# Reading a nanobody interface, one substitution at a time

The target is a bacterial carrier domain-containing protein, possibly a single domain of it.

Target sequence: MEQKIIGIILHEVSELNEQLDHKVAIENGENAGLYGLTGVLDSLGLVTLIVAVEQAIEDELGLAISLADERAMSQKNSPFRTIGTLADYIVKVSQEEA

Starting nanobody binder (both chains are numbered sequentially): QVQLVESGGGLVQAGGSLRLSCAVSGRTSYLQVIGWFRQAPGKEREFVAGISLITGSTYVADSAKGRFTISRDNAKNSVYLQMDSLKPEDTALYYCAASYFVPNIASFSEEYAAYWGQGTQVTVSS

Co-folded model of the target and the binder:
Amino acid sequence: MEQKIIGIILHEVSELNEQLDHKVAIENGENAGLYGLTGVLDSLGLVTLIVAVEQAIEDELGLAISLADERAMSQKNSPFRTIGTLADYIVKVSQEEA
Amino acid sequence: QVQLVESGGGLVQAGGSLRLSCAVSGRTSYLQVIGWFRQAPGKEREFVAGISLITGSTYVADSAKGRFTISRDNAKNSVYLQMDSLKPEDTALYYCAASYFVPNIASFSEEYAAYWGQGTQVTVSS
Repeated sequence: MEQKIIGIILHEVSELNEQLDHKVAIENGENAGLYGLTGVLDSLGLVTLIVAVEQAIEDELGLAISLADERAMSQKNSPFRTIGTLADYIVKVSQEEA
Repeated sequence: QVQLVESGGGLVQAGGSLRLSCAVSGRTSYLQVIGWFRQAPGKEREFVAGISLITGSTYVADSAKGRFTISRDNAKNSVYLQMDSLKPEDTALYYCAASYFVPNIASFSEEYAAYWGQGTQVTVSS
């Protein structure tokens, strides 16, 4: 499941990259920075990615999860920092929703 | 949901060439890597070559470096393994495998493969 979630995120980031001046370094895999000090996305880019990932997770795994909610915002360490941290958060949330 | 179908195997003399095809179908949008593995009689299955569907990067194992080339045809949704200068030790059942994520494509191992084809036999006679 984790590998599939990382694959979904990589796909959606690669699609978003076509529209970015400063692209996410997808060649770094799960260490690629998304948002924050080491990330390249602004708030609009992050929200665009999150919505696409939420839809893809529902389509591929049958899970209706929300990534832009108070629970995600209350995390001690931001889940949006890298592809890997986002994947870890989705796995955590998917286990609680299952 | 993903199907992999290998073809192109057969009997060839040492020094000859074969081109294997892996036709990829189904829900393929989230796959990162397609790779070729092989299993000789009585041996473990080993990685031969891989290609990233995201970056186009390729890797070929040391045992096949300089002899095998991996490539992709997006229009036909297929991955090819061109095998030149074949040796009897290349005799094996060749498998196509697909993965959602491999941390390092050069280290693609069975644990990262989500889908496998049924294999195509390559036999190299001396």

Nothing here was measured: every structure and every effect on binding comes from a model.

## CDR3 and the target's Glu30 loop

Binder Phe101, in CDR3, rests against target Gln3, Ile6, Leu10 and Glu30. Would the Phe101 to Tyr variant be preferred over the starting design?

Prediction: yes, it binds better and becomes the running best. Tyrosine keeps those contacts, reaches target Gly29 and hydrogen bonds to the Glu30 backbone. Its hydroxyl probably adds a polar anchor while the ring preserves the hydrophobic fit.

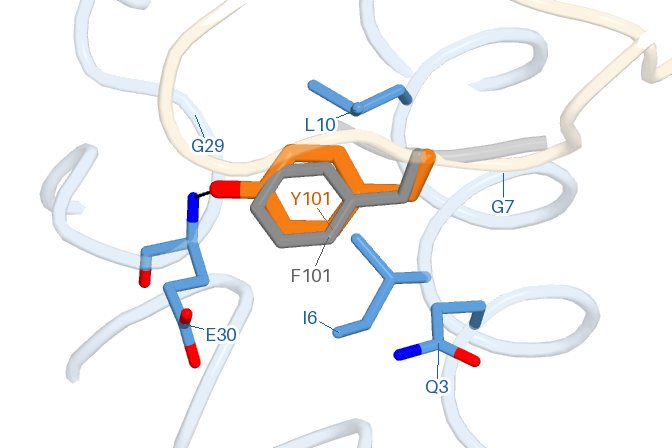
Phe101 to Tyr near target Ile6, Leu10 and Glu30, with the old side chain gray, the new one orange and target residues blue. The close-ups each come from a single predicted structure, whose polar contacts are dashed; the text goes by what most predictions agree on, which may be fewer bonds.

Binder Tyr101 now spans the target's helix at Ile6 and Leu10 and its loop at Glu30. How does Tyr101 to Lys look for binding?

Prediction: very poor, with binding deteriorating sharply. The model cannot place this variant reliably. A flexible, charged chain is probably a poor replacement for a ring against hydrophobic residues, even with a glutamate nearby.

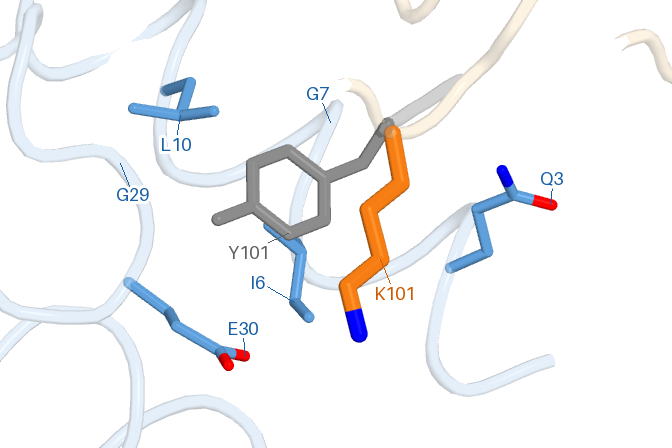
Tyr101 to Lys, shown with target Ile6, Leu10 and Glu30.

## CDR1 and the target's helices

Binder Arg27 forms a salt bridge with target Glu60 and a hydrogen bond to the Asp59 backbone. How is binding affected by Arg27 to Leu?

Prediction: negatively, so arginine stays. Leucine makes neither bond and only grazes Glu60. A greasy side chain may be unwelcome beside these acidic residues, though this variant alone cannot show that the lost bonds matter.

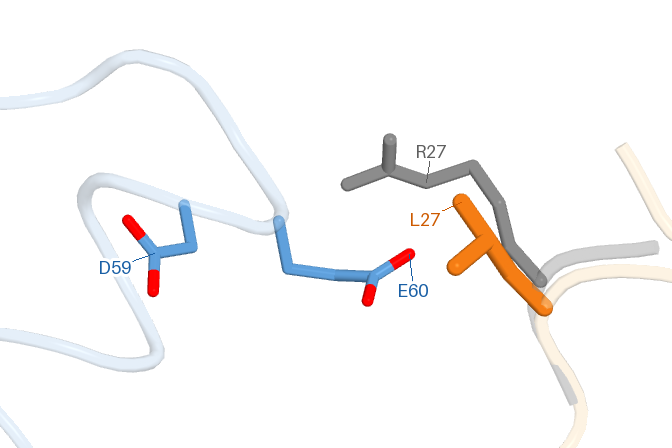
Arg27 to Leu beside target Asp59 and Glu60.

Binder Ser29 makes a backbone hydrogen bond to target His11. Suppose you could order the Ser29 to Tyr variant: does it bind better or worse than the running best?

Prediction: neither, it is about the same, and serine stays. Tyrosine keeps the backbone bond, lies against His11 and adds a hydrogen bond to it, while binder Tyr30 gains one to target Glu12. However, binder Ile54 loses target Leu10 and Ile26, so gains and losses may cancel.

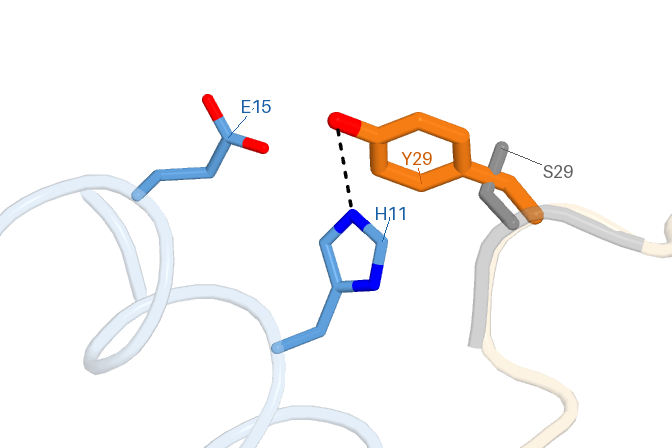
Ser29 to Tyr near target His11 and Glu15.

Binder Tyr30 sits against target Ile8, His11, Ala56 and Glu60. Would the Tyr30 to Asn variant engage the target better than the running best?

Prediction: no, the running best binds far better. No trustworthy arrangement of the complex emerges. Asparagine is probably too small and polar to cover a surface that spans separate helices.

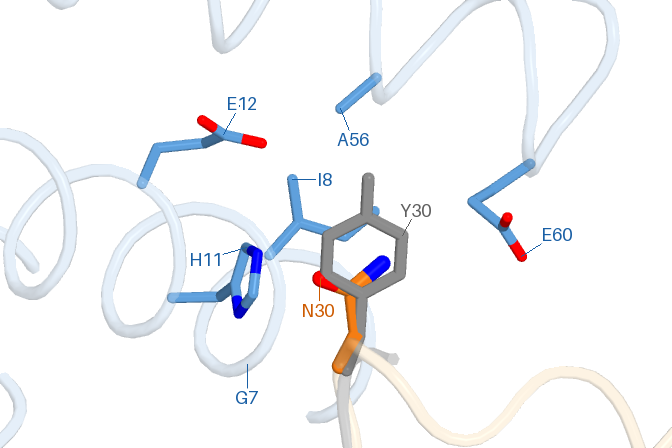
Tyr30 to Asn, laid onto the earlier design's pose, with target Ile8, His11, Ala56 and Glu60.

With the ring of binder Tyr30 still covering that patch, how does Tyr30 to Lys look?

Prediction: very poor; binding falls steeply. Again the model is unsure where the binder sits. Lysine offers length and a charge opposite to target Glu60, so the results together suggest that the site wants a broad, flat ring.

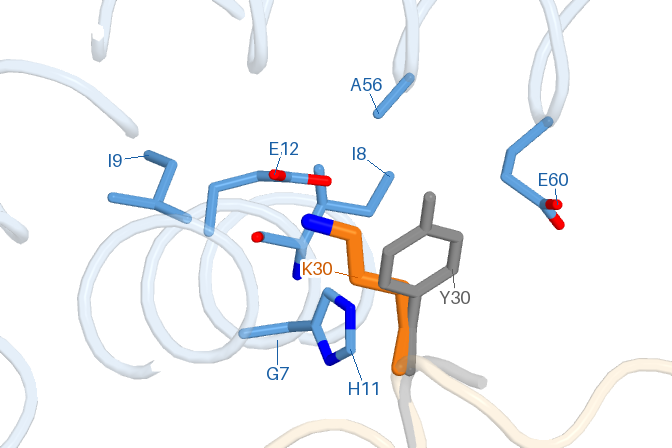
Tyr30 to Lys, laid onto the earlier design's pose, with target Ile8, His11, Glu12 and Glu60.

## The target surface from Gln3 to Glu27

Binder Thr55, in CDR2, leans on target Glu27. What does Thr55 to Asp do to binding?

Prediction: it weakens it, and threonine stays. Aspartate holds no lasting contact with the target, and neighboring binder Ile54 loses target Leu10 and Ile26. A charge may be hard to accommodate here, particularly one that repels Glu27.

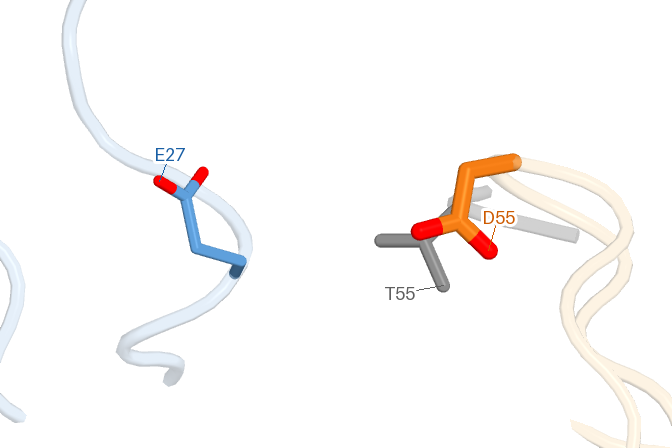
Thr55 to Asp beside target Glu27.

Binder Tyr100, in CDR3, lies against target Gln3 and Lys4. If you ordered the Tyr100 to Asp variant, should you expect better or worse binding?

Prediction: much worse. The model finds no dependable way to dock it. Although aspartate could pair with Lys4, that apparently cannot replace the surface a ring provides.

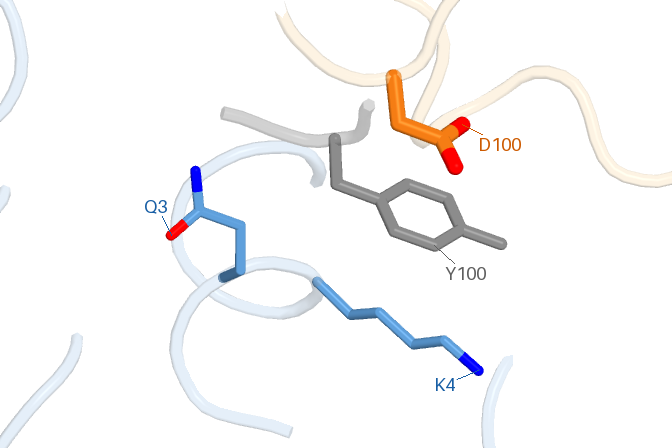
Tyr100 to Asp near target Gln3 and Lys4.

Binder Gln32, in CDR1, only brushes target Leu10. Would the Gln32 to Asn variant be preferred over the running best?

Prediction: yes, it binds better and is carried forward. Asparagine hydrogen bonds to the backbone of target Gly7, and binder Thr55 gains contact with target Ile26. Glycine leaves the helix backbone accessible, and the shorter amide seems to have the reach to meet it.

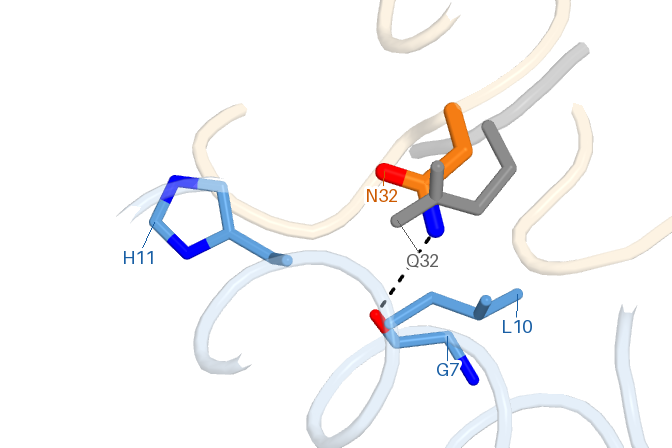
Gln32 to Asn among target Gly7, Leu10 and His11.

Binder Tyr112, in CDR3, touches target Gln3. How does Tyr112 to Glu look for binding?

Prediction: unremarkable, with binding about unchanged, so tyrosine stays. Glutamate makes no persistent contact with the target, which suggests that this ring contributes little. Not every aromatic residue at an interface is an anchor.

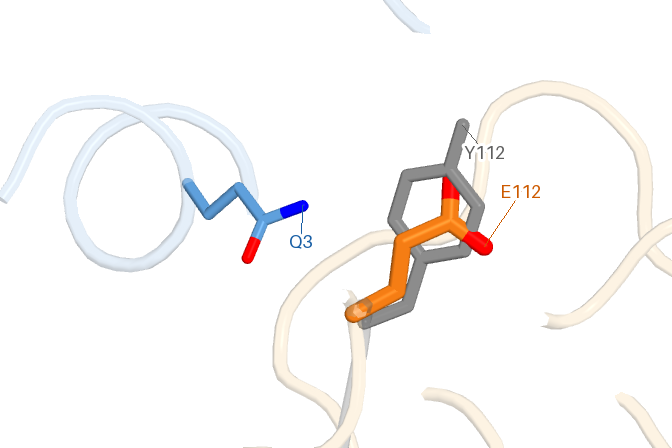
Tyr112 to Glu near target Gln3.

Back in CDR1, binder Ser29 still has its backbone bond to target His11. How is binding affected by Ser29 to Arg?

Prediction: positively, and this variant becomes the running best. Arginine keeps the backbone bond, lies along His11 and forms salt bridges with target Glu12 and Glu15. Binder Tyr30 also gains contact with Glu12. Since tyrosine here reached His11 without a net benefit, the charge pairing is the likely source of the gain.

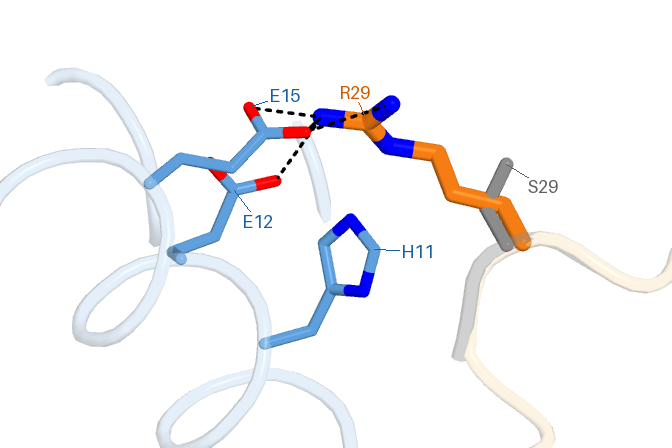
Ser29 to Arg with target His11, Glu12 and Glu15.

In this running best, binder Tyr100 rests on target Lys4. Would ordering Tyr100 to Asp, now alongside Asn32 and Arg29, get you a better or worse binder?

Prediction: a much worse one, as before. This time aspartate does contact Lys4 and forms a salt bridge with it, and binder Arg29 gains a hydrogen bond to target His11. But binder Tyr30, Ile54 and Tyr112 lose target Glu12, Leu10 and Gln3, respectively. The ring may help seat the whole binder, a role that a salt bridge does not fill.

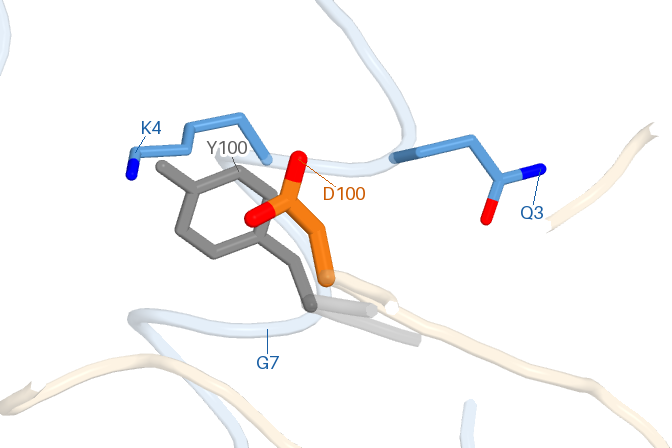
Tyr100 to Asp with target Gln3, Lys4 and Gly7.

## The Glu60 edge and the surface around Leu10

Binder Arg27 still bonds to target Glu60 and the Asp59 backbone. Would the Arg27 to Lys variant be preferred over the running best?

Prediction: no, neither binds better, and arginine stays. Lysine keeps the Asp59 hydrogen bond and touches Glu60 without a salt bridge. That bridge therefore seems to be worth little.

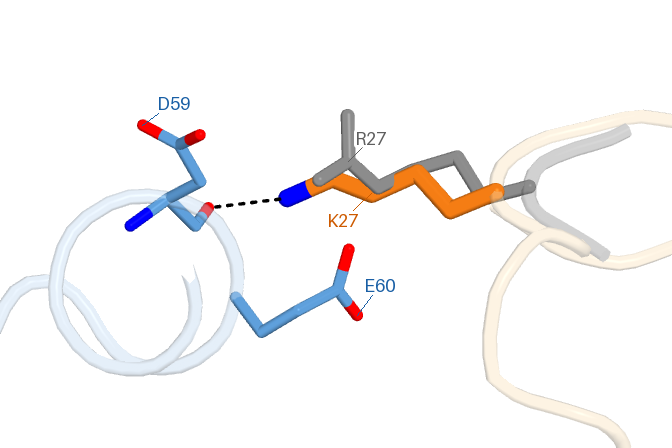
Arg27 to Lys beside target Asp59 and Glu60.

Binder Tyr101 contacts target Gln3, Ile6, Leu10, Gly29 and Glu30, with a hydrogen bond to the Glu30 backbone. How does Tyr101 to Trp look?

Prediction: poor; binding declines and tyrosine stays. Tryptophan retains most of the packing but loses Gly29 and the hydrogen bond, just what tyrosine had added over phenylalanine. The site appears to reward a well-placed hydroxyl more than a larger ring.

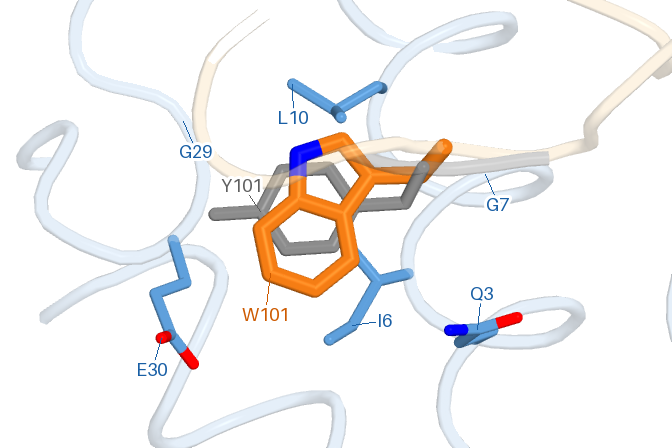
Tyr101 to Trp with target Ile6, Leu10, Gly29 and Glu30.

Return to binder Arg27 and its bonds to target Asp59 and Glu60. How is binding affected by Arg27 to Pro?

Prediction: hardly at all, and arginine is retained. Proline has no stable contact with the target, so arginine's bonds look dispensable in this design. Contacts alone do not explain why leucine fared worse, though it was tried in an earlier design.

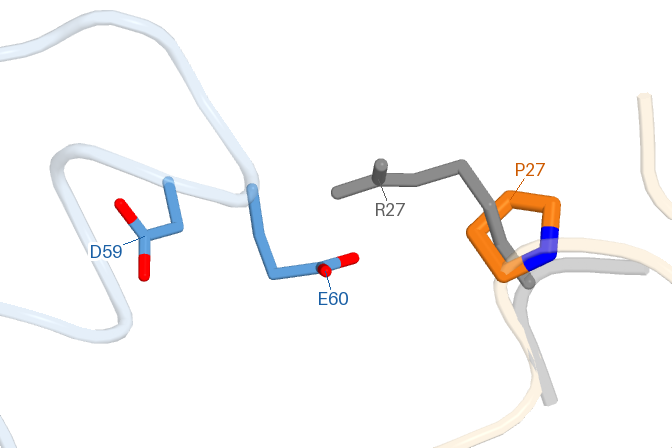
Arg27 to Pro near target Asp59 and Glu60.

Binder Thr55 now touches both Ile26 and Glu27 of the target. If you ordered the Thr55 to Lys variant, would it bind better or worse?

Prediction: worse, so threonine stays. Lysine touches the same residues and forms no salt bridge with Glu27, leaving no contact change to explain the drop. With both charges disfavored, a compact, neutral side chain may suit this spot.

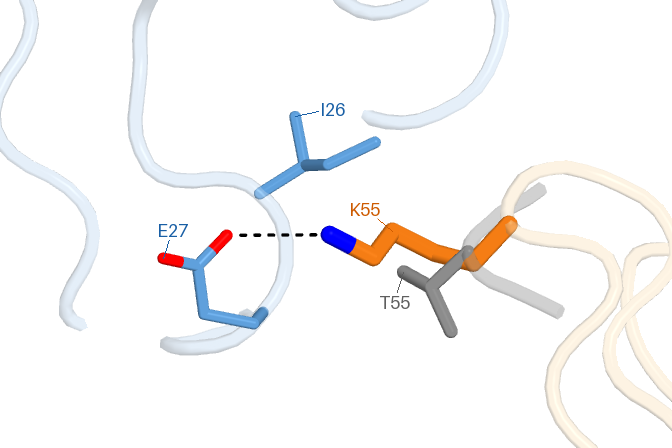
Thr55 to Lys beside target Ile26 and Glu27.

Binder Ile54, in CDR2, nestles against target Leu10, Ser14 and Ile26. Would the Ile54 to Trp variant be preferred for engaging the target?

Prediction: no, the running best binds far better. Tryptophan keeps only Leu10. Binder Asn32 also loses its bond to target Gly7, Thr55 loses target Ile26, and Tyr101 loses target Gly29. The ring is probably too bulky for this space and displaces its neighbors.

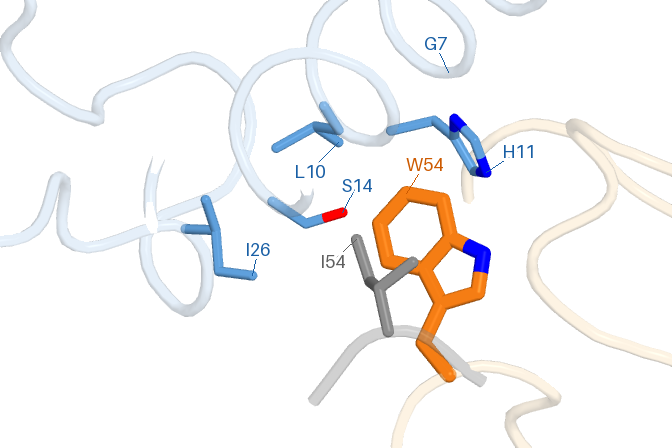
Ile54 to Trp among target Leu10, Ser14 and Ile26.

Binder Glu111, in CDR3, has only a glancing contact with target Gln3. How does Glu111 to Arg look for binding?

Prediction: unremarkable, with essentially no change, so glutamate stays. Arginine likewise just skims Gln3. The position is probably too peripheral for its charge to matter.

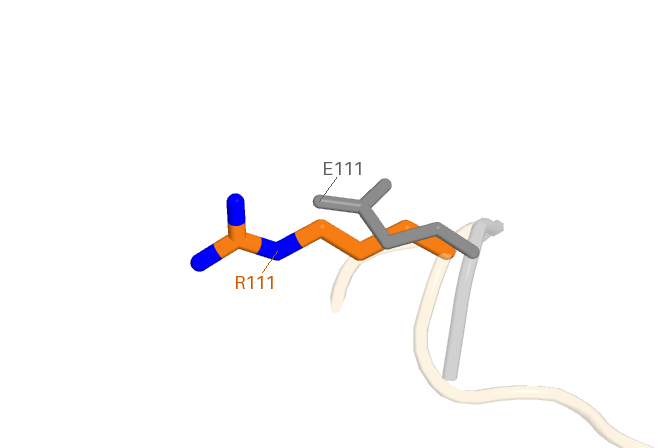
Glu111 to Arg, with no target residue close enough to be drawn.

Binder Asn32 hydrogen bonds to the backbone of target Gly7. How is binding affected by Asn32 to Asp?

Prediction: very negatively, and asparagine stays. Aspartate loses its hold on the target. Binder Arg29 gains a hydrogen bond to target His11 but loses its Glu12 salt bridge, while binder Tyr30 and Ile54 lose target Glu12 and Ile26, respectively. Aspartate matches asparagine in size but cannot donate a side-chain hydrogen bond to a backbone carbonyl, which likely explains the difference.

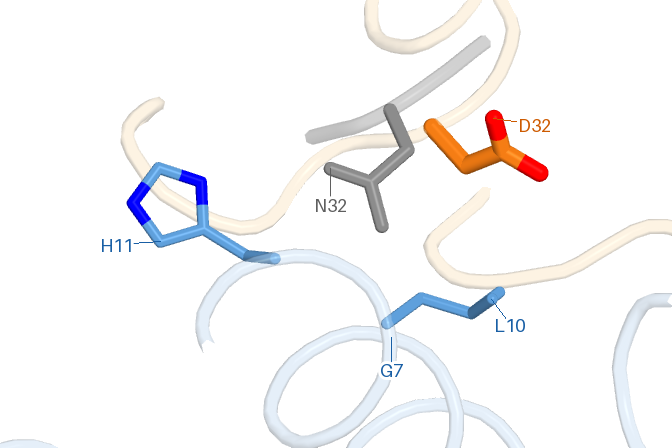
Asn32 to Asp with target Gly7, Leu10 and His11.

## The whole interface

The best design overall carries Phe101 to Tyr, Gln32 to Asn and Ser29 to Arg. It is predicted to bind far better than the starting design, with a confidently modelled interface.

Final sequence: QVQLVESGGGLVQAGGSLRLSCAVSGRTRYLNVIGWFRQAPGKEREFVAGISLITGSTYVADSAKGRFTISRDNAKNSVYLQMDSLKPEDTALYYCAASYYVPNIASFSEEYAAYWGQGTQVTVSS

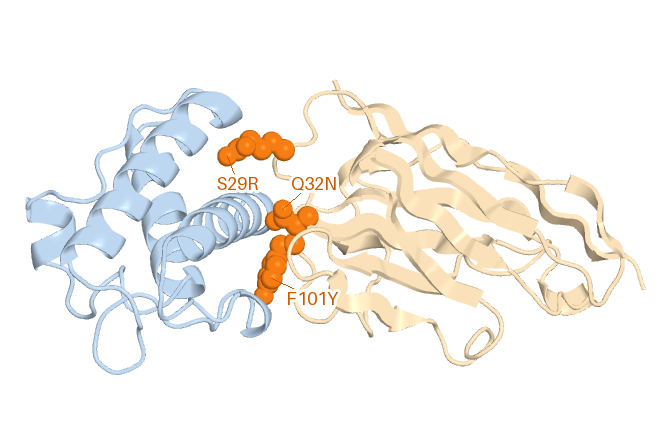
The final complex, with the target pale blue, the binder pale orange and the side chains that differ from the start as orange spheres.

The predictions favor a binder that covers the target's helix from Gln3 to Glu15 with rings and well-placed polar groups. Binder Tyr30 covers target Ile8, His11 and Ala56, Tyr100 rests on target Lys4, and Tyr101 joins packing against target Ile6 and Leu10 to a bond with the Glu30 backbone. Binder position 32 favors a short, neutral amide for target Gly7, and position 29 a long, positive side chain for target Glu12 and Glu15. Near target Ile26, the compact Ile54 and Thr55 are preferred.

The predictions argue against trading the rings at binder positions 30, 100 and 101 for charged or small polar side chains, even when a salt bridge is on offer. They also disfavor tryptophan at 54 or 101, aspartate at 32, either charge at 55 and leucine at 27. Otherwise, binder positions 27, 111 and 112 tolerate the substitutions tried and appear to carry little of the interface.